The target is a DUF427 domain-containing protein from Rhodobacterales.

Target sequence: MDHAITLRKAGGTWTLRAGGAVLAESTTALELTEKNAPPQIYFPCRDVAMALLEPSNHTSHCDHKGTAHYFSIITKSTKLANVASGYANPTEALAAIKDHVTFQTSDQVTVERI

Starting minibinder: QRRFRRFSFPTSAFSSGMSFRELLEYFRAQGVNLSERTLRRQTKEDLIEFFGFTDEEAEAFLRFRARLARRQ

Here is the predicted structure of the unmutated complex.
């Protein structure tokens, strides 16, 4: 069974909020859609407060996307572990997500169009 | 061993008339590329918790922001 992945411009202005803080805002985000998964919004790194992201030793691998490298958000009182990820060397089909990061949504991490 | 980055808020620049554009360039130079709209939405608690402001720095930022809103 083919694993269909669609990558397109997300459109509009998108934000990433962690707790109450907005840490990313972009008009050029990409939307990745795949079967059986919620859409993922990929922010260009230049539109993200990357200084607040700490690289993690955690990785994961998808044959269709490549190897994902993870980041944590370190705050004064806590750590939001491995909440962001990106592909330094994505597959050819998904080359456009290079130098982008996506965020896992949760009660503490919100990605939304404004 | 913690990597929490502390940003200094340039409170002295307010007496010299720093614009919001100049403040954004200060943040951008430190890797925070957010819009004026987005920085205006940060709460005192977020400035302290995520940006590492002291209480005094956060209060100074809020006063600066309030001053700009009244001038519009």
């Amino acid at each position: 069974m083919d694993h269909a992945i669609t990558l397109r411009k997300a459109g509009g202005t998108w934000t990433l909020r962690a707790g109450g803080a907005v840490l990313a805002e972009s008009t050029t985000a990409l939307e990745l859609t795949e079967k059986n998964a919620p859409p993922q919004i990929y922010f260009p790194c230049r539109d993200v407060a990357m200084a607040l992201l700490e690289p993690s030793n955690h990785t994961s691998h998808c044959d269709h996307k490549g190897t994902a490298h993870y980041f944590s958000i370190i705050t004064k009182s806590t750590k939001l572990a491995n909440v962001a990820s990106g592909y330094a060397n994505p597959t050819e089909a998904l080359a456009a997500i290079k130098d982008h990061v996506t965020f896992q949504t949760s009660d503490q991490v919100t990605v939304e169009r404004i | 061993q913690r990597r929490f980055r502390r940003f200094s808020f340039p409170t002295s620049a307010f007496s010299s008339g720093m614009s919001f554009r100049e403040l954004l360039e200060y943040f951008r130079a430190q890797g925070v590329n957010l819009s004026e709209r987005t920085l205006r939405r940060q709460t005192k608690e977020d400035l302290i918790e995520f940006f590492g402001f002291t209480d005094e720095e956060a209060e100074a930022f809020l006063r600066f922001r309030a001053r700009l809103a009244r001038r519009q």

Every structure and outcome described here was predicted by computation, and none was measured.

## Step 1: Asp46 to Leu

Changing Asp46 to Leu, in the binder's third helix, was predicted to be neutral. Both side chains rested against the target's Gly20 and Ala21, small residues that probably offer leucine little extra surface to bury. The starting design remained the incumbent, the best design so far.

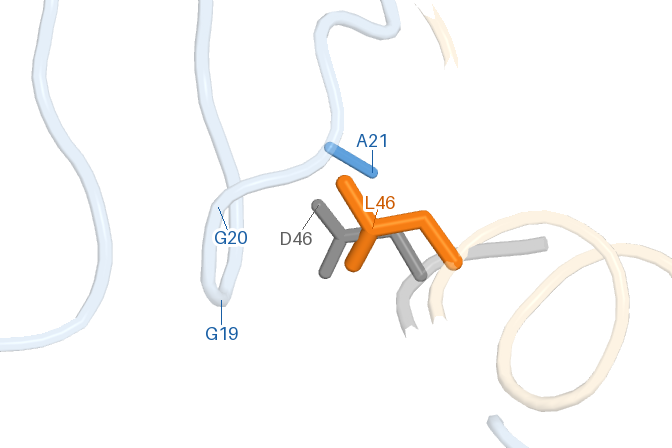
Asp46 to Leu beside the target's Gly19, Gly20 and Ala21, with the old side chain gray, the new one orange and target residues blue. Throughout, dashed lines are the polar contacts of just the one model drawn; the discussion ignores those that don't recur across predictions.

## Step 2: Glu49 to Arg

Replacing Glu49 with Arg in the same helix gave a poorer predicted binder. The glutamate had nestled against the target's loop from Thr75 to Ser77, hydrogen bonding to Thr75 and Ser77 and pairing backbone to backbone with Lys76. The variant could not be placed reliably on the target. Arginine is longer and donates hydrogen bonds where glutamate accepts them, so it plausibly mismatched this loop. Glu49 stayed.

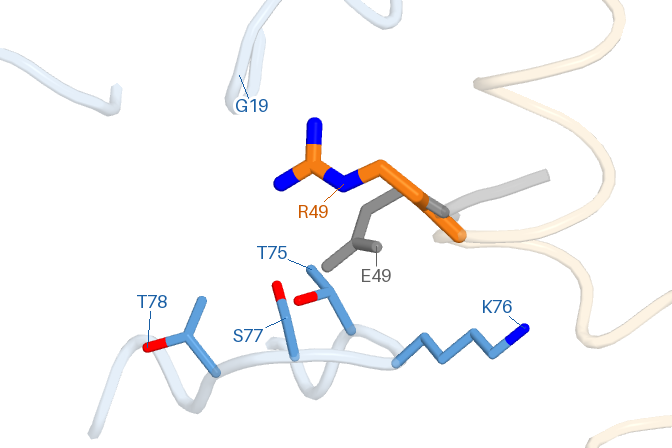
Glu49 to Arg, with the target's Gly19 and Thr75 to Thr78.

## Step 3: Thr38 to Ile

With Thr38 changed to Ile in the binder's second helix, the modelled interface improved. Threonine had touched the target's Val22 and hydrogen bonded to Glu25, whereas isoleucine lay against Leu23, Ala24 and Ala49, a nonpolar patch that seems to suit a greasier side chain.

The binder's Arg41 also gained contact with the target's Val22 and a salt bridge to Glu25, perhaps making up for the lost hydrogen bond. Binder residues Leu34 and Asp46 let go of Leu23 and Gly20, respectively. This variant became the incumbent.

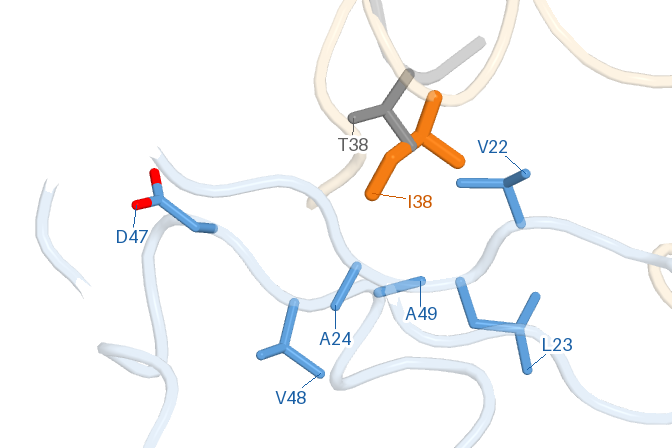
Thr38 to Ile near the target's Val22 to Ala24 and Asp47 to Ala49, with the old binder overlaid on the new pose.

## Step 4: Thr11 to Pro

The mutation of Thr11 to Pro, in a binder loop, was predicted to be deleterious and was dropped. Neither residue made lasting contact with the target, so the contacts offer no explanation. Proline may have restricted the loop's shape.

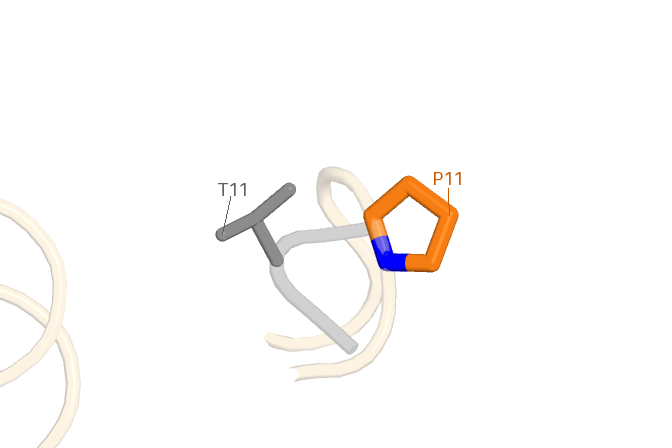
Thr11 to Pro, with no target residue near enough to draw.

## Step 5: Ser35 to Pro

Swapping Ser35 for Pro, just before the binder's second helix, left the modelled interface about as good as before. In the incumbent, serine had no consistent partner, while proline met the target's Asp47 and Val48. The binder's Ile38 meanwhile traded Ala49 for Val22. The extra contact brought no clear benefit, and serine was retained.

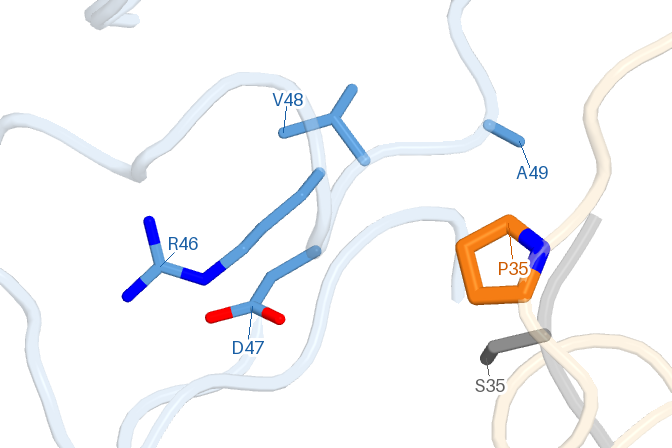
Ser35 to Pro beside the target's Arg46 to Ala49.

## Step 6: Arg5 to Gln and Arg37 to Thr

Together, Arg5 to Gln and Arg37 to Thr made a poorer predicted binder. Arg5, in the binder's opening loop, had only grazed the target's Ala51, and glutamine found no regular partner. In the second helix, Thr37 still touched the target's Glu25 but could not reproduce arginine's salt bridge. That lost charge pair is a plausible cause, though neither mutation was tested alone. Both were discarded.

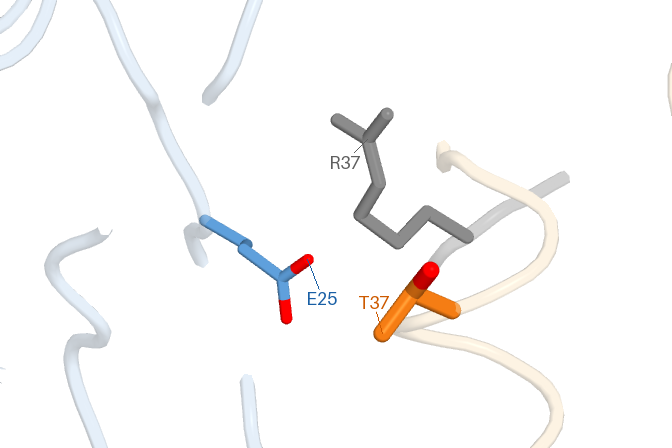
Arg37 to Thr beside the target's Glu25.

## Step 7: Asp46 to Leu

Asp46 to Leu, now on the design carrying Ile38, made no real difference to predicted binding. Aspartate touched only the target's Ala21, while leucine also reached Gly20, and the binder's Phe50 picked up Gly19. Such shallow contacts apparently counted for little, and the incumbent stood.

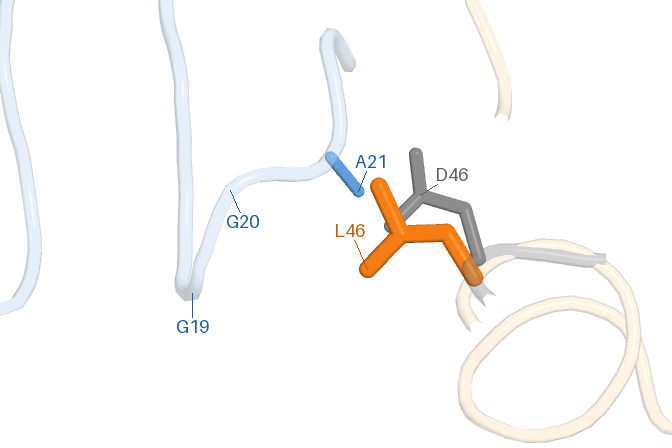
Asp46 to Leu in the Ile38 design, near the target's Gly19 to Ala21.

## Step 8: Phe50 to Trp

When Phe50 in the binder's third helix became Trp, the modelled interface deteriorated. Phenylalanine sat in a largely nonpolar pocket formed by the target's Ala18, Ala21, Leu23, Ile73 and Thr75. Tryptophan exchanged Leu23 for Leu80, and the binder's Glu49 stopped packing against Lys76. The bigger ring may have fitted less well and disturbed its neighbor, so Phe50 stayed.

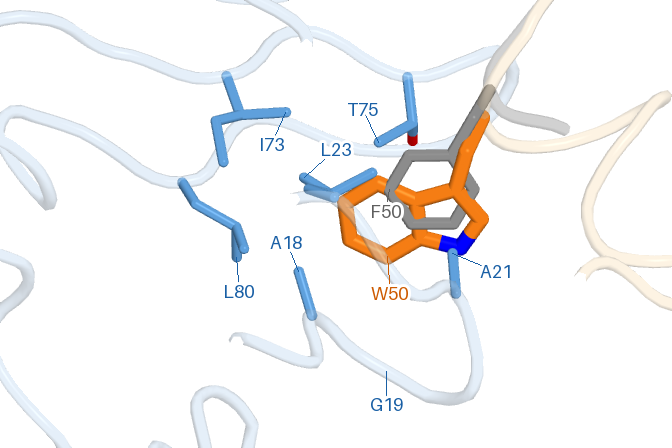
Phe50 to Trp among the target's Ala18, Gly19, Ala21, Leu23, Ile73, Thr75 and Leu80.

## Step 9: Glu49 to Gln and Phe51 to Met

A variant combining Glu49 to Gln with Phe51 to Met, both in the third helix, was expected to be a weaker binder. Glutamine preserved hydrogen bonding to the target's Thr75 to Ser77 but lost glutamate's snug packing and its charge. Methionine only brushed the target's Leu52, where phenylalanine had packed, and the binder's Ile38 lost Ala49. Either mutation could have been responsible, and neither was kept.

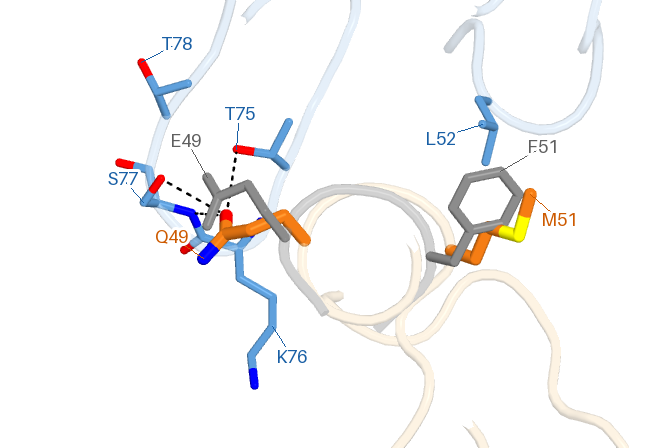
Glu49 to Gln and Phe51 to Met, with the target's Leu52 and Thr75 to Thr78.

## Step 10: Arg2 to Leu and Phe7 to Thr

Pairing Arg2 to Leu with Phe7 to Thr in the opening loop was predicted to be deleterious. Leu2 kept arginine's contacts with the target's Ile74 and Lys79 and added Thr78. Thr7, however, lost the ring's hold on Ala51 and Leu52, and the binder's Ile38 again left Ala49. Uncovering that nonpolar patch looks the likelier cost, although the two effects were not separated. The incumbent was unchanged.

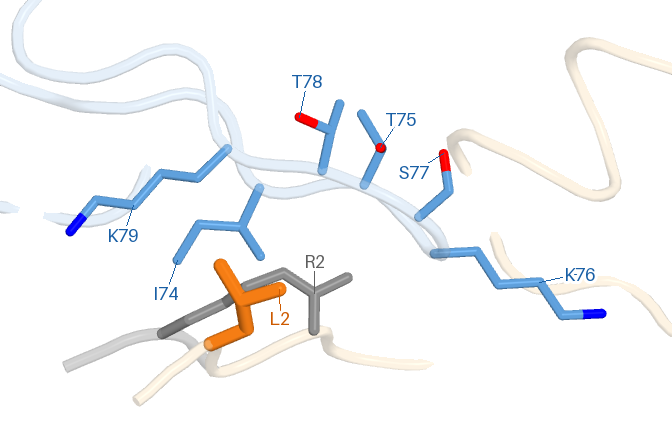
Arg2 to Leu beside the target's Ile74 to Lys79.

## Step 11: Phe51 to Leu

On its own, Phe51 to Leu yielded a poorer predicted binder and was set aside. Leucine still met the target's Leu52. Elsewhere, the binder's Gln42, Asp46 and Ile48 gained contact with Ala21, Gly20 and Lys76, respectively, while Arg2 lost Ile74. These shifts do not readily explain the result, but phenylalanine's particular shape may matter here.

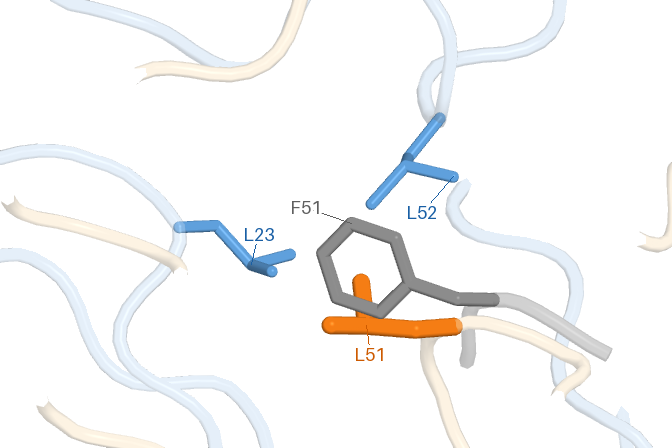
Phe51 to Leu near the target's Leu23 and Leu52.

## Step 12: Phe4 to Leu

The modelled interface deteriorated when Phe4, in the opening loop, was changed to Leu. Both residues lay along the target's Ile74, Thr75 and Lys76, and the binder's Asp46 regained Gly20. With no partner lost, the cause is uncertain, though a flat ring may fit this stretch better than a branched chain. Phe4 was retained.

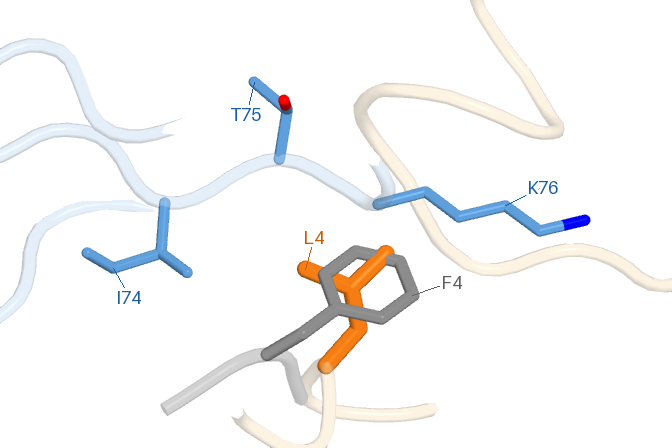
Phe4 to Leu against the target's Ile74, Thr75 and Lys76.

## Step 13: Ile38 to Lys and Gln42 to Val

With Ile38 changed to Lys and Gln42 to Val, the design was expected to be a far weaker binder. No dependable bound arrangement emerged. Lysine put a charge where isoleucine had covered the target's Leu23, Ala24 and Ala49. Valine, in the loop after the second helix, had no polar side chain to replace glutamine's hydrogen bond to the target's Val22 backbone. Either could have been costly, and both were rejected.

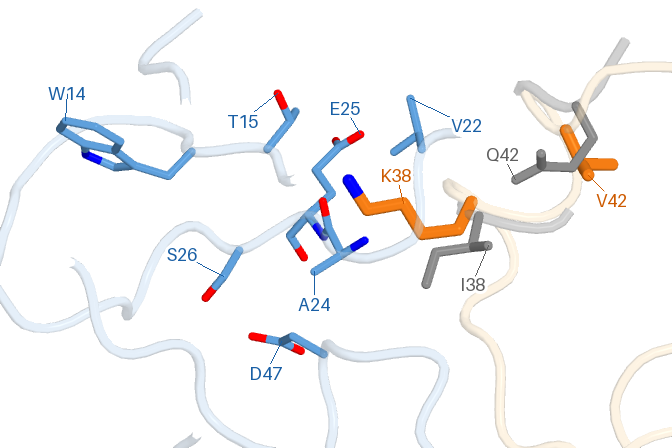
Ile38 to Lys and Gln42 to Val, overlaid on the earlier design's pose near target residues including Val22, Ala24, Glu25 and Asp47.

## Step 14: Gln1 to Asn and Arg3 to Gly

At the binder's N-terminus, Gln1 to Asn together with Arg3 to Gly was predicted to be beneficial. Gln1 had no settled contact, but Asn1 hydrogen bonded to the target backbone at Thr75 and Thr78, and lay against Lys76, pairing with its backbone too. Arg3 had skimmed Glu54 and Ile74, Gly3 skimmed only Ile74, and the binder's Arg2 no longer packed there.

Glycine's flexibility may have let the shorter asparagine settle onto the target loop, but the credit belongs to the pair. Both joined the incumbent.

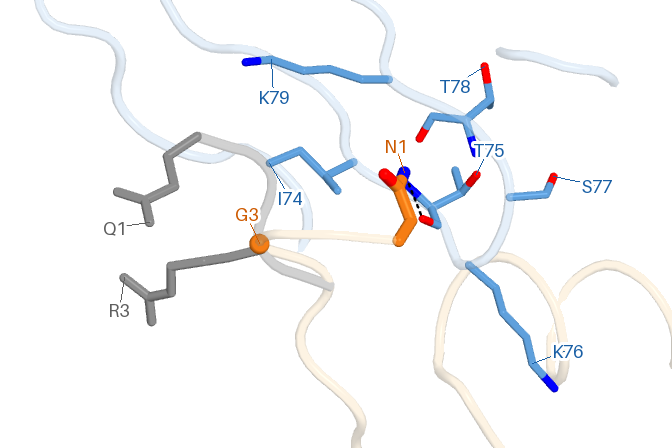
Gln1 to Asn and Arg3 to Gly beside the target's Ile74 to Lys79, with the old binder overlaid on the new pose.

## Step 15: Val32 to Leu

Val32 to Leu, in the loop before the second helix, produced a better predicted binder and was carried forward. Valine had packed against the target's Ala51, yet leucine made only glancing contact, while the binder's Phe50 gained Gly19. The local contacts do not account for the gain, which may reflect a subtle change in how the binder sat.

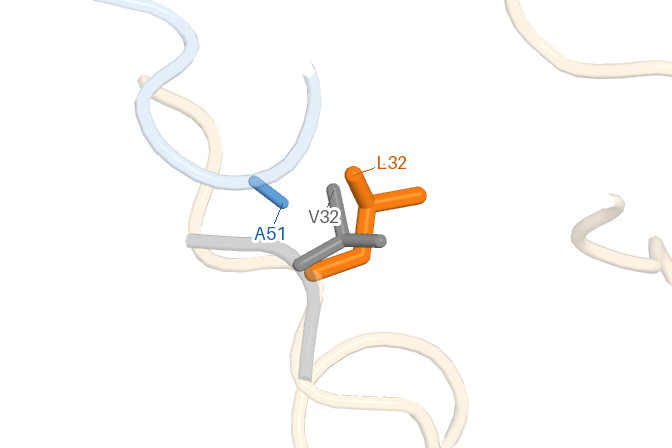
Val32 to Leu beside the target's Ala51.

## Step 16: Phe4 to Tyr and Phe51 to Tyr

Changing both Phe4 and Phe51 to Tyr made the modelled interface deteriorate sharply. Tyr4 still lay along the target's Ile74 to Lys76, and Tyr51 against Leu52, so the contacts leave the drop unexplained. An added hydroxyl may have been crowded or buried without a partner at either site. Both phenylalanines stayed.

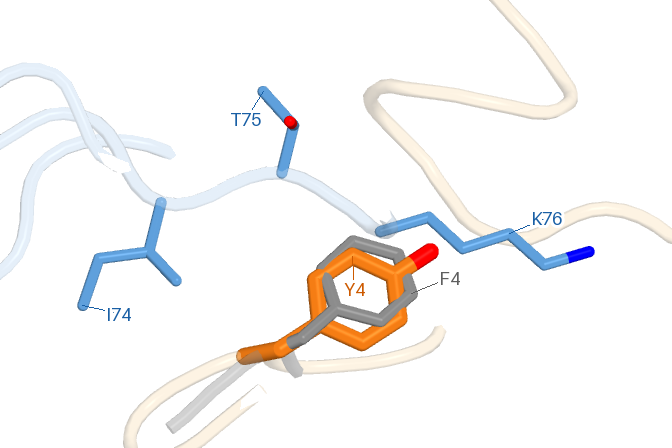
Phe4 to Tyr against the target's Ile74 to Lys76.

## Step 17: Arg2 to Glu

Reversing a charge in the opening loop with Arg2 to Glu was predicted to be neutral. Each side chain made only faint contact with the target's Ile74, which suggests that charge mattered little here. The incumbent kept its arginine.

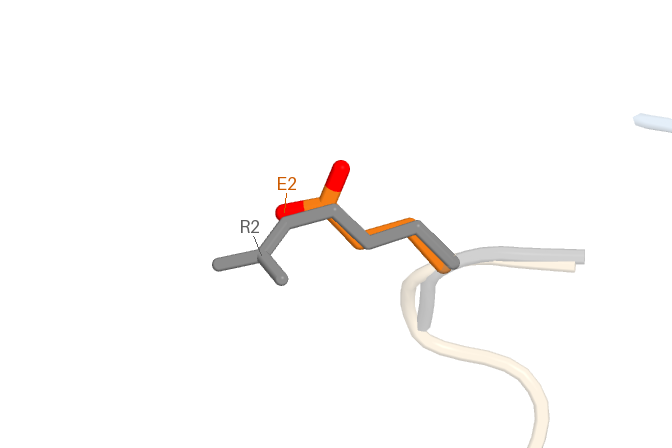
Arg2 to Glu, with no target residue close enough to show.

## What this target wants

The best design carried Gln1 to Asn, Arg3 to Gly, Val32 to Leu and Thr38 to Ile. It was a far better predicted binder than the starting design, with a confidently modelled interface.

Final minibinder: NRGFRRFSFPTSAFSSGMSFRELLEYFRAQGLNLSERILRRQTKEDLIEFFGFTDEEAEAFLRFRARLARRQ

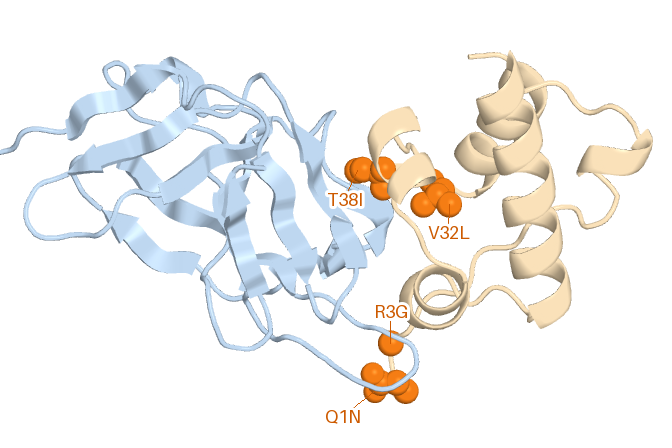
The final complex, with the target pale blue, the binder pale orange and side chains that differ from the start shown as orange spheres.

The predictions favor well-fitted nonpolar side chains on the binder: Ile38 over the target's Leu23, Ala24, Val48 and Ala49, Phe50 in the pocket around Ala21 and Ile73, Phe4 along Ile74 to Lys76, and Phe7 and Phe51 on Leu52. They also favor Leu32, for less obvious reasons.

Around these, the favored design used polar groups. The binder's Glu49 and Asn1, the latter introduced with Gly3, hydrogen bonded to the target's loop from Thr75 to Thr78. Gln42 bonded to the Val22 backbone, and Arg37 and Arg41 formed salt bridges with Glu25, although Arg41 also sat near the target's like-charged Arg17.

The predictions argue against Leu at binder positions 4 and 51, Trp at 50, Arg at 49 and Pro at 11. On the weaker evidence of paired mutations, they also discourage tyrosine at 4 and 51, a charge at 38, and giving up Phe7, Arg37 or Gln42. Glu at 2, Pro at 35 and Leu at 46 were tolerated but brought no predicted gain.